Scientist: A methionine on a strand of our target offers both its backbone and its side chain to a nanobody. The target is a DUF3019 domain-containing protein from Lacimicrobium, possibly just one domain of it.

The target sequence is: MRVYVKQKGLWLIILLILGWSQTIQAEQAGWRIKPNICVVEQMGDPCELKLNISLWGEIPDHSCLFLQDAMVECWAMPDKNISVTLEFREATVISMRDSDDRTLLQETLEVKSLSRIRQRVRTPWSVF

The starting nanobody is: QVQLQESGGGLVQPGGSLRLSCAASGFTVSSYSNGWFRQAPGKEREFVAASAPGAGIKNYADSVKGRFTISTDNAKNTVYLQMNSLNSGDTAVYYCAANTNNGGLRRDPGYYGYWGQGTQVTVSS

Here is the predicted structure of the unmutated complex.
Amino acid sequence: MRVYVKQKGLWLIILLILGWSQTIQAEQAGWRIKPNICVVEQMGDPCELKLNISLWGEIPDHSCLFLQDAMVECWAMPDKNISVTLEFREATVISMRDSDDRTLLQETLEVKSLSRIRQRVRTPWSVF
Amino acid sequence: QVQLQESGGGLVQPGGSLRLSCAASGFTVSSYSNGWFRQAPGKEREFVAASAPGAGIKNYADSVKGRFTISTDNAKNTVYLQMNSLNSGDTAVYYCAANTNNGGLRRDPGYYGYWGQGTQVTVSS
């Protein structure tokens, strides 16, 4: 009878743990927001936008949309395409949070000023 | 004690304009969520517009986009709803609402703890 100590089971456990870690990290929610930039005459001017939000991946039931810390809307099972009409005056964070208040998705809605750009740029209309 | 009093309702022709006022007492309108809701006969109360404290952040029902504007006058402690391009679908009792807990833009009327008595808006067809 041959007796030897081999840690073959340890290698299988290590491989299973590594596999589980990779599987757990592979799934992710995402979104696209159009538009995500607003151009105003001067900084501080209001911007009213209809935002079209396309969602994909796993979005938990009862997730809520926030503009900064202001709750906008919650869905039990949202459509993959959401529309909201919002007004804001400065760069503003929009986020999707789950029922445990954990941030799932986050994006900055930007505000740009025409007055700075318009004052610095000469038109190259002298070209044919 | 929080109190809300609407005014400015009335009869208007299609395409016309009205401005509703909501005089507030017992709180500062700039520190609270303020909303406008409406209810037509035989229908549920529906969201119109909301504003949150700071940054001029607002939420509108799609049906009023570009036609209605919520605003505040902090000196008068008053919330306004400017209504332009009115049509028969806008006929309803309009209610002012406020939430004292958090600055939210919620469409759910159950979010709001304080309500006015309402003002009638009628758009003649």
């Amino acid at each position: 009878m041959r007796v030897y100590v081999k840690q073959k089971g340890l290698w299988l456990i290590i491989l299973l743990i590594l596999g589980w870690s990779q599987t757990i990290q592979a799934e992710q929610a995402g979104w696209r927001i159009k538009p995500n930039i607003c151009v105003v005459e001067q900084m501080g001017d209001p911007c009213e936008l209809k935002l079209n939000i396309s969602l994909w991946g796993e979005i938990p039931d009862h997730s809520c949309l926030f503009l900064q810390d202001a709750m906008v809307e919650c869905w039990a099972m949202p459509d993959k395409n959401i529309s909201v009409t919002l007004e804001f005056r400065e760069a503003t964070v929009i986020s999707m949070r789950d029922s445990d208040d954990r941030t799932l998705l986050q994006e900055t809605l930007e505000v740009k000023s025409l007055s700075r750009i318009r004052q610095r740029v000469r038109t190259p209309w002298s070209v044919f | 004690q929080v109190q809300l009093q609407e005014s400015g309702g009335g009869l208007v022709q299609p395409g016309g304009s009205l401005r509703l006022s909501c005089a507030a007492s017992g709180f500062t309108v700039s520190s609270y969520s303020n909303g406008w809701f409406r209810q037509a006969p035989g229908k549920e109360r529906e969201f119109v517009a909301a504003s949150a404290p700071g940054a001029g952040i607002k939420n509108y029902a799609d049906s009023v986009k570009g036609r209605f504007t919520i605003s505040t006058d902090n000196a008068k402690n008053t919330v306004y709803l400017q209504m332009n391009s009115l049509n028969s679908g806008d006929t309803a009792v309009y209610y002012c609402a406020a939430n004292t807990n958090n600055g939210g833009l919620r469409r759910d009327p159950g979010y709001y703890g304080y309500w006015g008595q309402g003002t009638q808006v009628t758009v003649s067809s």

How do they meet?

Colleague: Structures and outcomes here are computed, not measured, with each effect reflecting how a predicted interface is rated. Numbering runs sequentially along each chain, without an antibody scheme.

That methionine, target M71, forms backbone hydrogen bonds with L105 and R106 in the binder's CDR3. L105 also rests against target L67, A70 and V72, and binder R107 against target E73. From CDR2, I57 meets target L67 and Q68, N59 meets L86, and K58 pairs with E87. Framework residues Y60, K65 and G66 cover the target patch formed by E48, K50 and T85.

Scientist: What does N59A+L105F+R107Y do to the binder?

Colleague: It is predicted to be severely damaging. The original side chains lie against target L86, the patch around A70, and E73, respectively, whereas the variant has no reliable placement. Lost packing at 59 or aromatic bulk in CDR3 could be responsible.

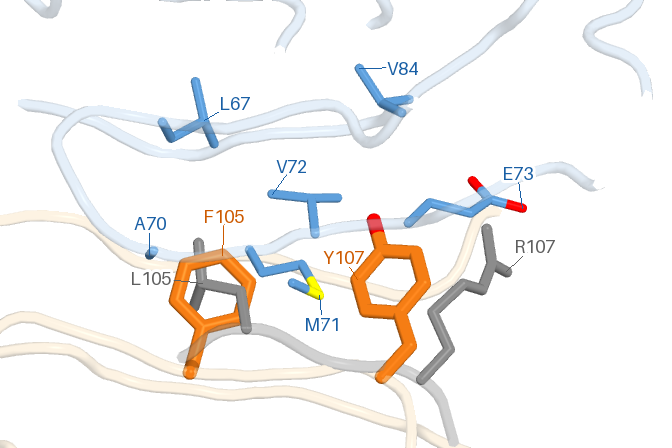
L105F+R107Y is shown with old side chains in gray, new ones in orange, and target residues including L67, A70, V72 and E73 in blue. Dashes in these pictures mark polar contacts in a single prediction; some don't hold up in repeat predictions, and the text doesn't count them.

Scientist: And G56A+L105K+R106E, across CDR2 and CDR3?

Colleague: The modelled interface deteriorates sharply, and no convincing complex remains. Binder G56 only grazes target E87, F88 and R89. Lysine at 105 would bring charge to a nonpolar patch, while R106E reverses the charge beside target M71. Either may be costly, but the step does not separate them.

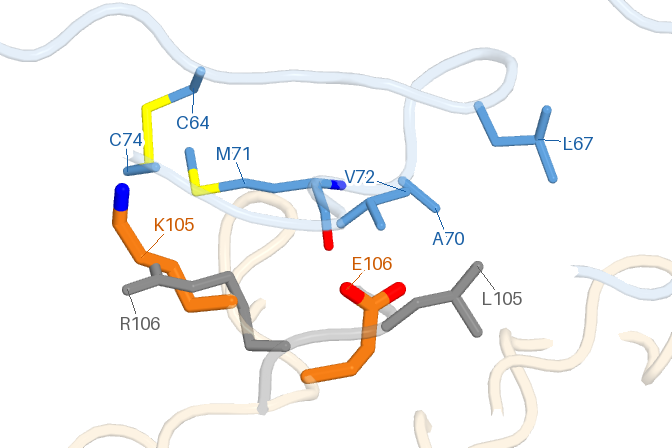
L105K+R106E is overlaid on the earlier pose near target L67, A70, M71 and V72.

Scientist: What about G56V+K58H+N59Q, all in CDR2?

Colleague: This is predicted to impair binding greatly. Binder K58 normally holds target E87 through a backbone hydrogen bond and a salt bridge, next to N59 on target L86. Histidine, shorter and mostly neutral, would probably lose that bridge, though the variant's position is too uncertain to tell.

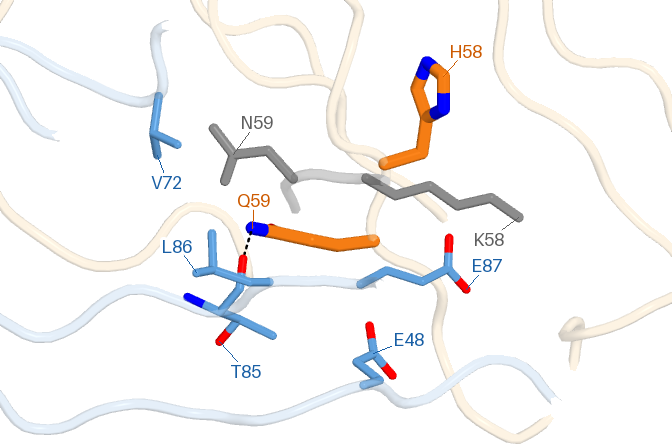
K58H+N59Q appears with target T85, L86 and E87.

Scientist: How does A55N+G56N+R106L fare?

Colleague: It is predicted to be highly damaging. In CDR2, A55 and G56 only skim the target stretch from E87 to E90, while CDR3's R106 lies on target M71. The variant finds no dependable docking, so crowding in CDR2 and loss of the arginine both remain possible causes.

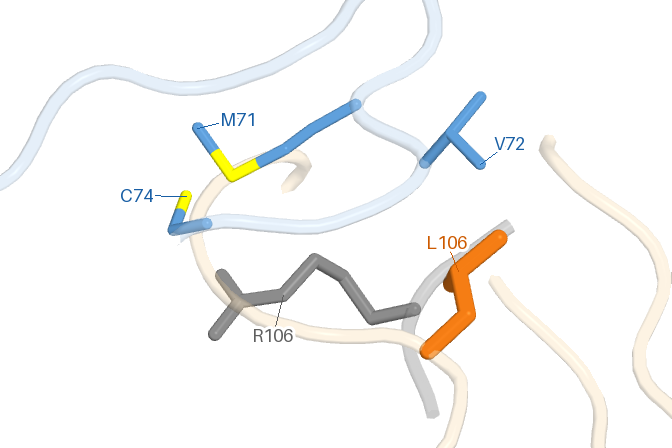
R106L is drawn beside target M71, V72 and C74.

Scientist: What happens with the single CDR3 substitution G104I?

Colleague: The modelled interface deteriorates drastically, leaving the nanobody's position unresolved. The glycine merely brushes target A70 and M71, so lost contacts do not explain it. Perhaps a bulky, beta-branched residue disfavors the loop's shape.

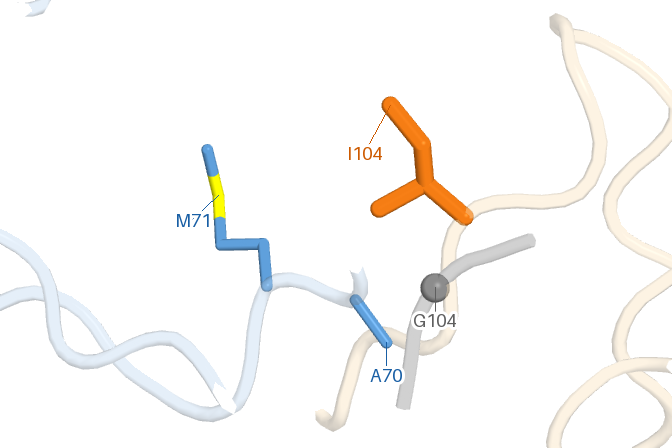
G104I is superimposed on the earlier pose beside target A70 and M71.

Scientist: And next door, L105I alone?

Colleague: That is predicted to impair binding severely. Leucine sits on target L67, A70 and V72, but with isoleucine no credible arrangement emerges. Both are hydrophobic, so branching closer to the backbone may fit poorly in this version of the loop.

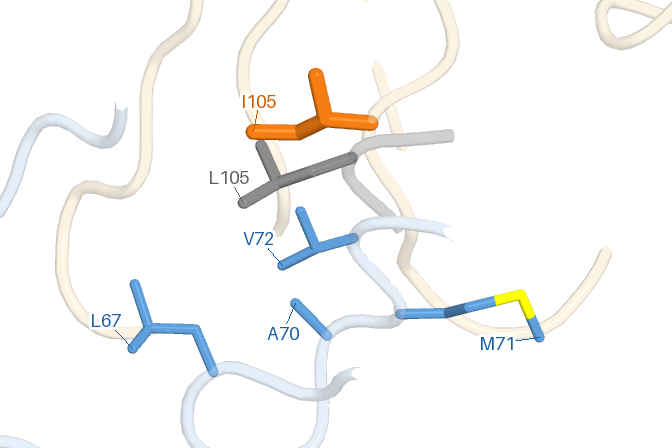
L105I is shown with target L67, A70, M71 and V72.

Scientist: What comes of K58L+G103Y+G104P?

Colleague: The combination is predicted to be very damaging, and its contacts cannot be assigned. Leucine cannot reproduce the salt bridge from CDR2 to target E87. The CDR3 glycines lightly touch target D69 to M71, and tyrosine and proline might restrict their turn.

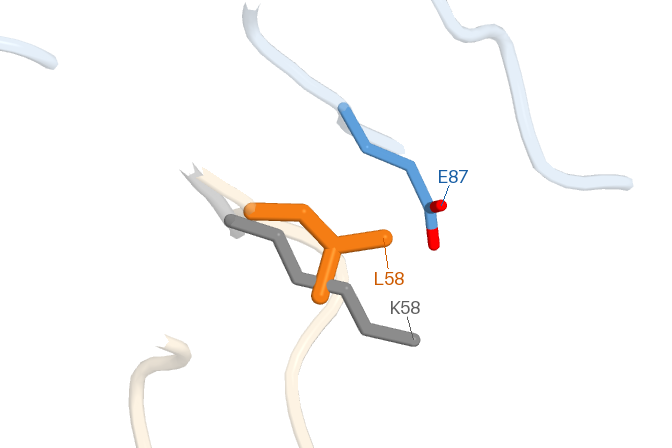
K58L is laid over the earlier pose next to target E87.

Scientist: What does R107S do in CDR3?

Colleague: It is predicted to be advantageous. Where arginine leans on target E73, serine forms a hydrogen bond with it. Binder I57 also trades contact with target Q68 for F88. Although arginine seems a natural partner for glutamate, a small hydroxyl group may suit the spacing better. This variant replaces the starting design as the parent sequence.

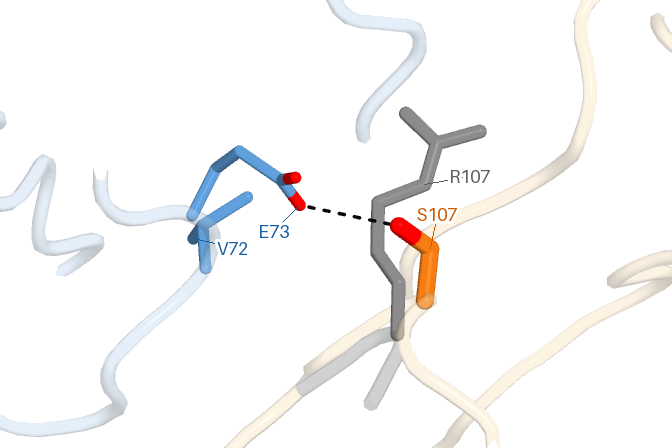
R107S appears beside target V72 and E73.

Scientist: On that parent sequence, what about N34L+G104D+L105I?

Colleague: The modelled interface deteriorates badly, with no trustworthy bound orientation. N34 in CDR1 has no lasting target contact, binder G104 grazes target A70 and M71, and L105 occupies the hydrophobic patch. L105I is a suspect, given its effect alone, but the others may contribute.

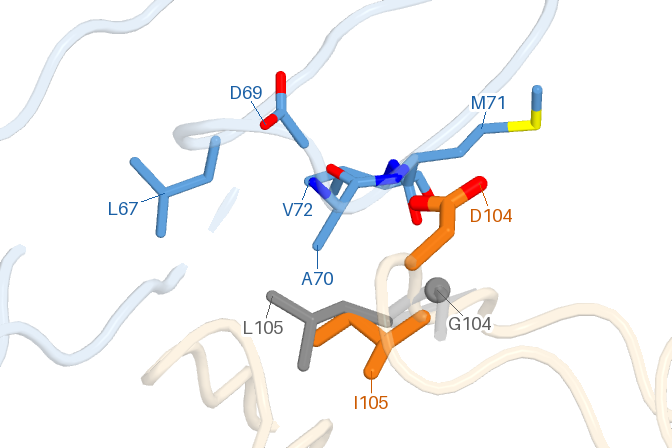
G104D+L105I is overlaid on the earlier pose near target L67, A70, M71 and V72.

Scientist: And G103N by itself, in CDR3?

Colleague: It is predicted to be tolerated, with essentially no change. Glycine skims target A70, and asparagine skims both A70 and M71, apparently without gaining a firm hold. The parent sequence keeps its glycine.

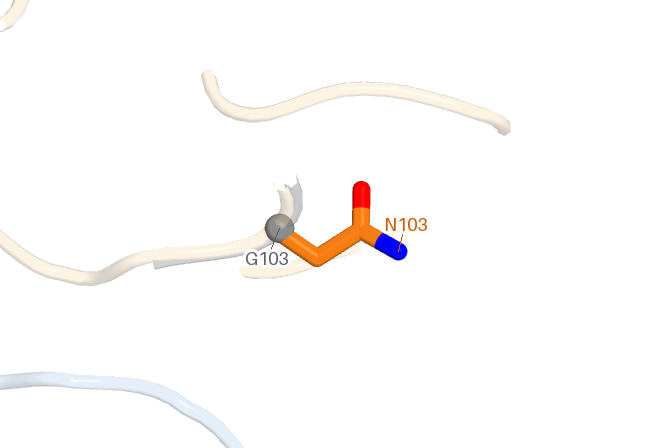
G103N is shown with no target residue near enough to draw.

Scientist: How about G104D+L105I+S107K in the same loop?

Colleague: Together they are predicted to impair binding heavily, and the complex becomes ill defined. The step alters the residues facing target A70 to V72 and removes the hydroxyl that bonds to target E73. Lysine's complementary charge is evidently not enough in this combination.

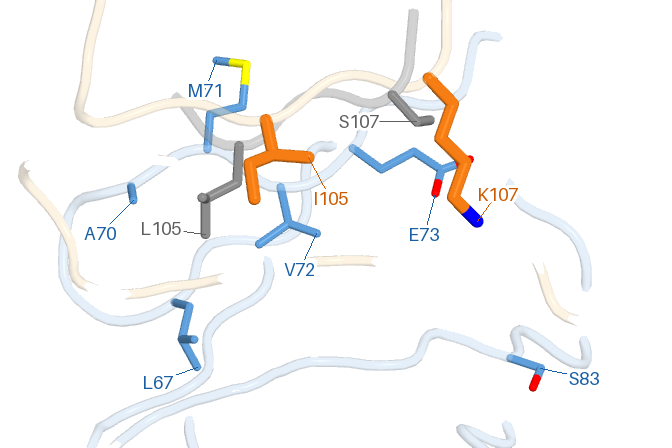
L105I+S107K is drawn with target L67, A70, V72 and E73.

Scientist: What follows from S31T+G103N+G104D?

Colleague: The modelled interface improves greatly. Binder N103 now settles against target D69 and forms a backbone hydrogen bond with M71, where glycine only brushed A70. Binder D104 scarcely reaches M71, and position 31 in CDR1 has no stable contact before or after. Binder R106 gains target E73 and C74, I57 moves from target F88 to A70, and Y60 loses its hydrogen bond and packing with target E87.

Since G103N alone changes little, D104 may help shape the loop around it, although a role for T31 cannot be excluded. All three enter the parent sequence.

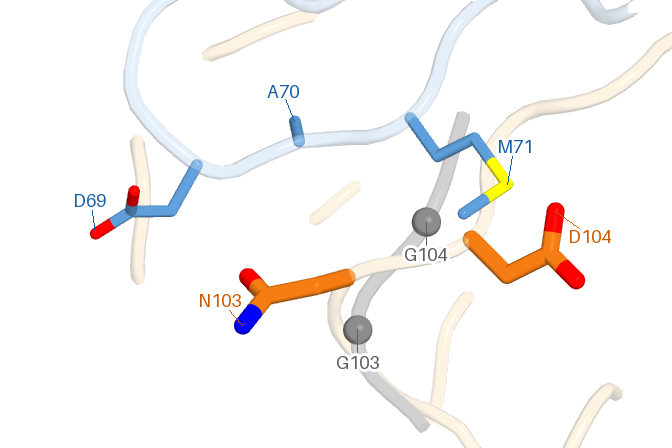
G103N+G104D appears with target D69, A70 and M71.

Scientist: What about G56E+I57W+S107Y?

Colleague: That step is predicted to be strongly damaging, with no settled binding geometry. In the parent sequence, CDR2's G56 grazes target E87 and F88, I57 fits against L67, Q68 and A70, and CDR3's S107 hydrogen-bonds to E73. Large rings could crowd those sites, and a new glutamate might repel target E87.

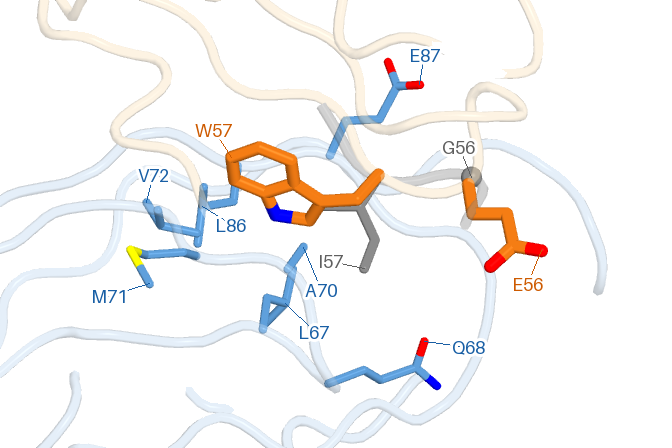
G56E+I57W is superimposed on the earlier pose near target L67, Q68, A70 and E87.

Scientist: And A55L in CDR2 with two CDR3 substitutions, giving A55L+N102P+L105I?

Colleague: This is predicted to improve binding. Binder L55 reaches target D69 and A70, where alanine had no persistent contact. In this parent sequence, L105 retains only its backbone bond to target M71; isoleucine keeps it and adds packing on A70 and V72. Binder R106 recovers its backbone bond to M71, while neither N102 nor P102 steadily touches the target.

L105I therefore seems to depend on context. The altered loop, perhaps stiffened by proline, may now accommodate it, or L55 may offset its cost. All three are carried forward, with none individually credited.

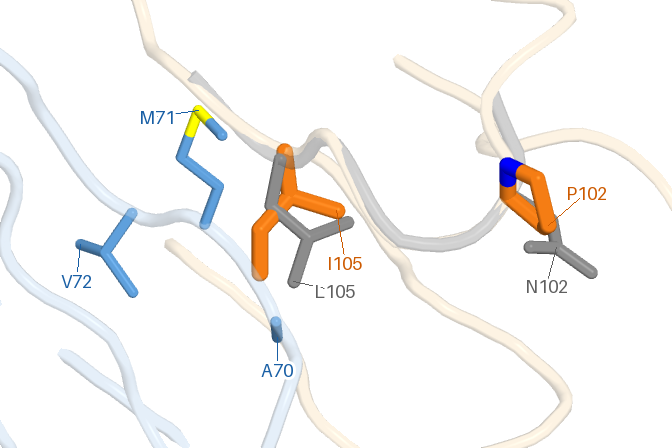
N102P+L105I is shown beside target A70, M71 and V72.

Scientist: What does R106Y do in CDR3?

Colleague: The modelled interface deteriorates markedly. Tyrosine preserves the backbone bond to target M71 and packing on M71, E73 and C74. It loses V72 but hydrogen-bonds to the C74 backbone, and binder D62 gains a hydrogen bond to target T85. These contacts do not explain so large a drop; arginine's charge or flexibility may matter. R106 stays.

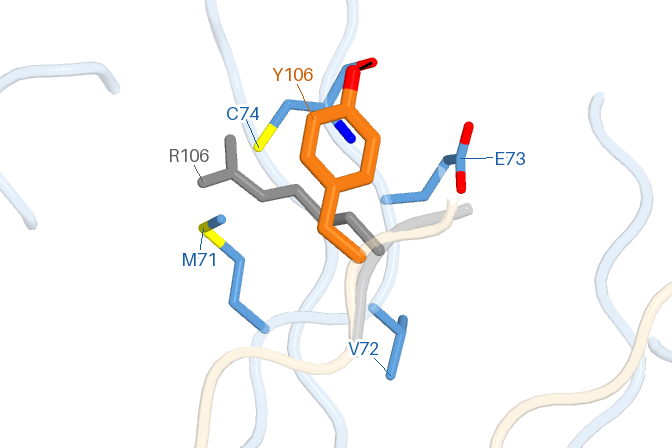
R106Y is drawn with target M71, V72, E73 and C74.

Scientist: Which design comes out best overall?

Colleague: The one carrying S31T+A55L+N102P+G103N+G104D+L105I+R107S, which is predicted to improve binding greatly over the start and has a confidently modelled interface.

Its sequence is: QVQLQESGGGLVQPGGSLRLSCAASGFTVSTYSNGWFRQAPGKEREFVAASAPGLGIKNYADSVKGRFTISTDNAKNTVYLQMNSLNSGDTAVYYCAANTNPNDIRSDPGYYGYWGQGTQVTVSS

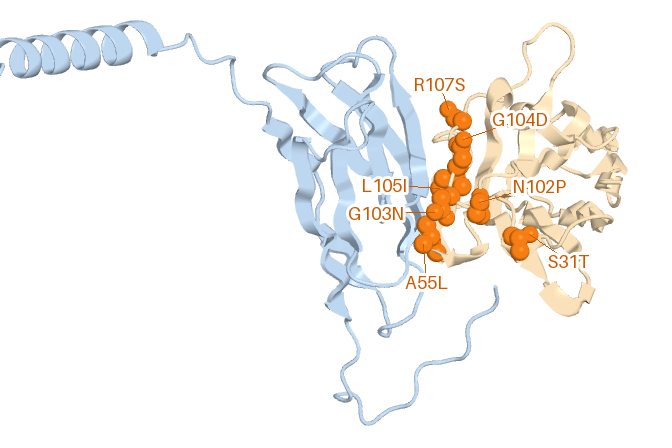
The whole final complex shows the target in pale blue and the binder in pale orange, with side chains that differ from the start as orange spheres.

Scientist: So what does this target want from a binder?

Colleague: The predictions favor backbone pairing along two target strands. Binder N103, I105 and R106 bond to target M71, while K58 and Y60 bond to target E87 and T85. Aliphatic side chains at binder 55, 57 and 105 surround target A70. Salt bridges link binder K58 to target E87 and framework D62 to target K50, with binder N59, K65 and G66 completing that side.

They also favor arginine at 106, a small hydrogen-bonding residue at 107, and asparagine at 103 in the company of D104 and T31. They disfavor tyrosine at 106 and isoleucine at 104 or 105 in the original loop. Replacing K58, adding a side chain at 56, or putting aromatics at 57, 105 or 107 also looks risky, though that evidence comes only from combined substitutions.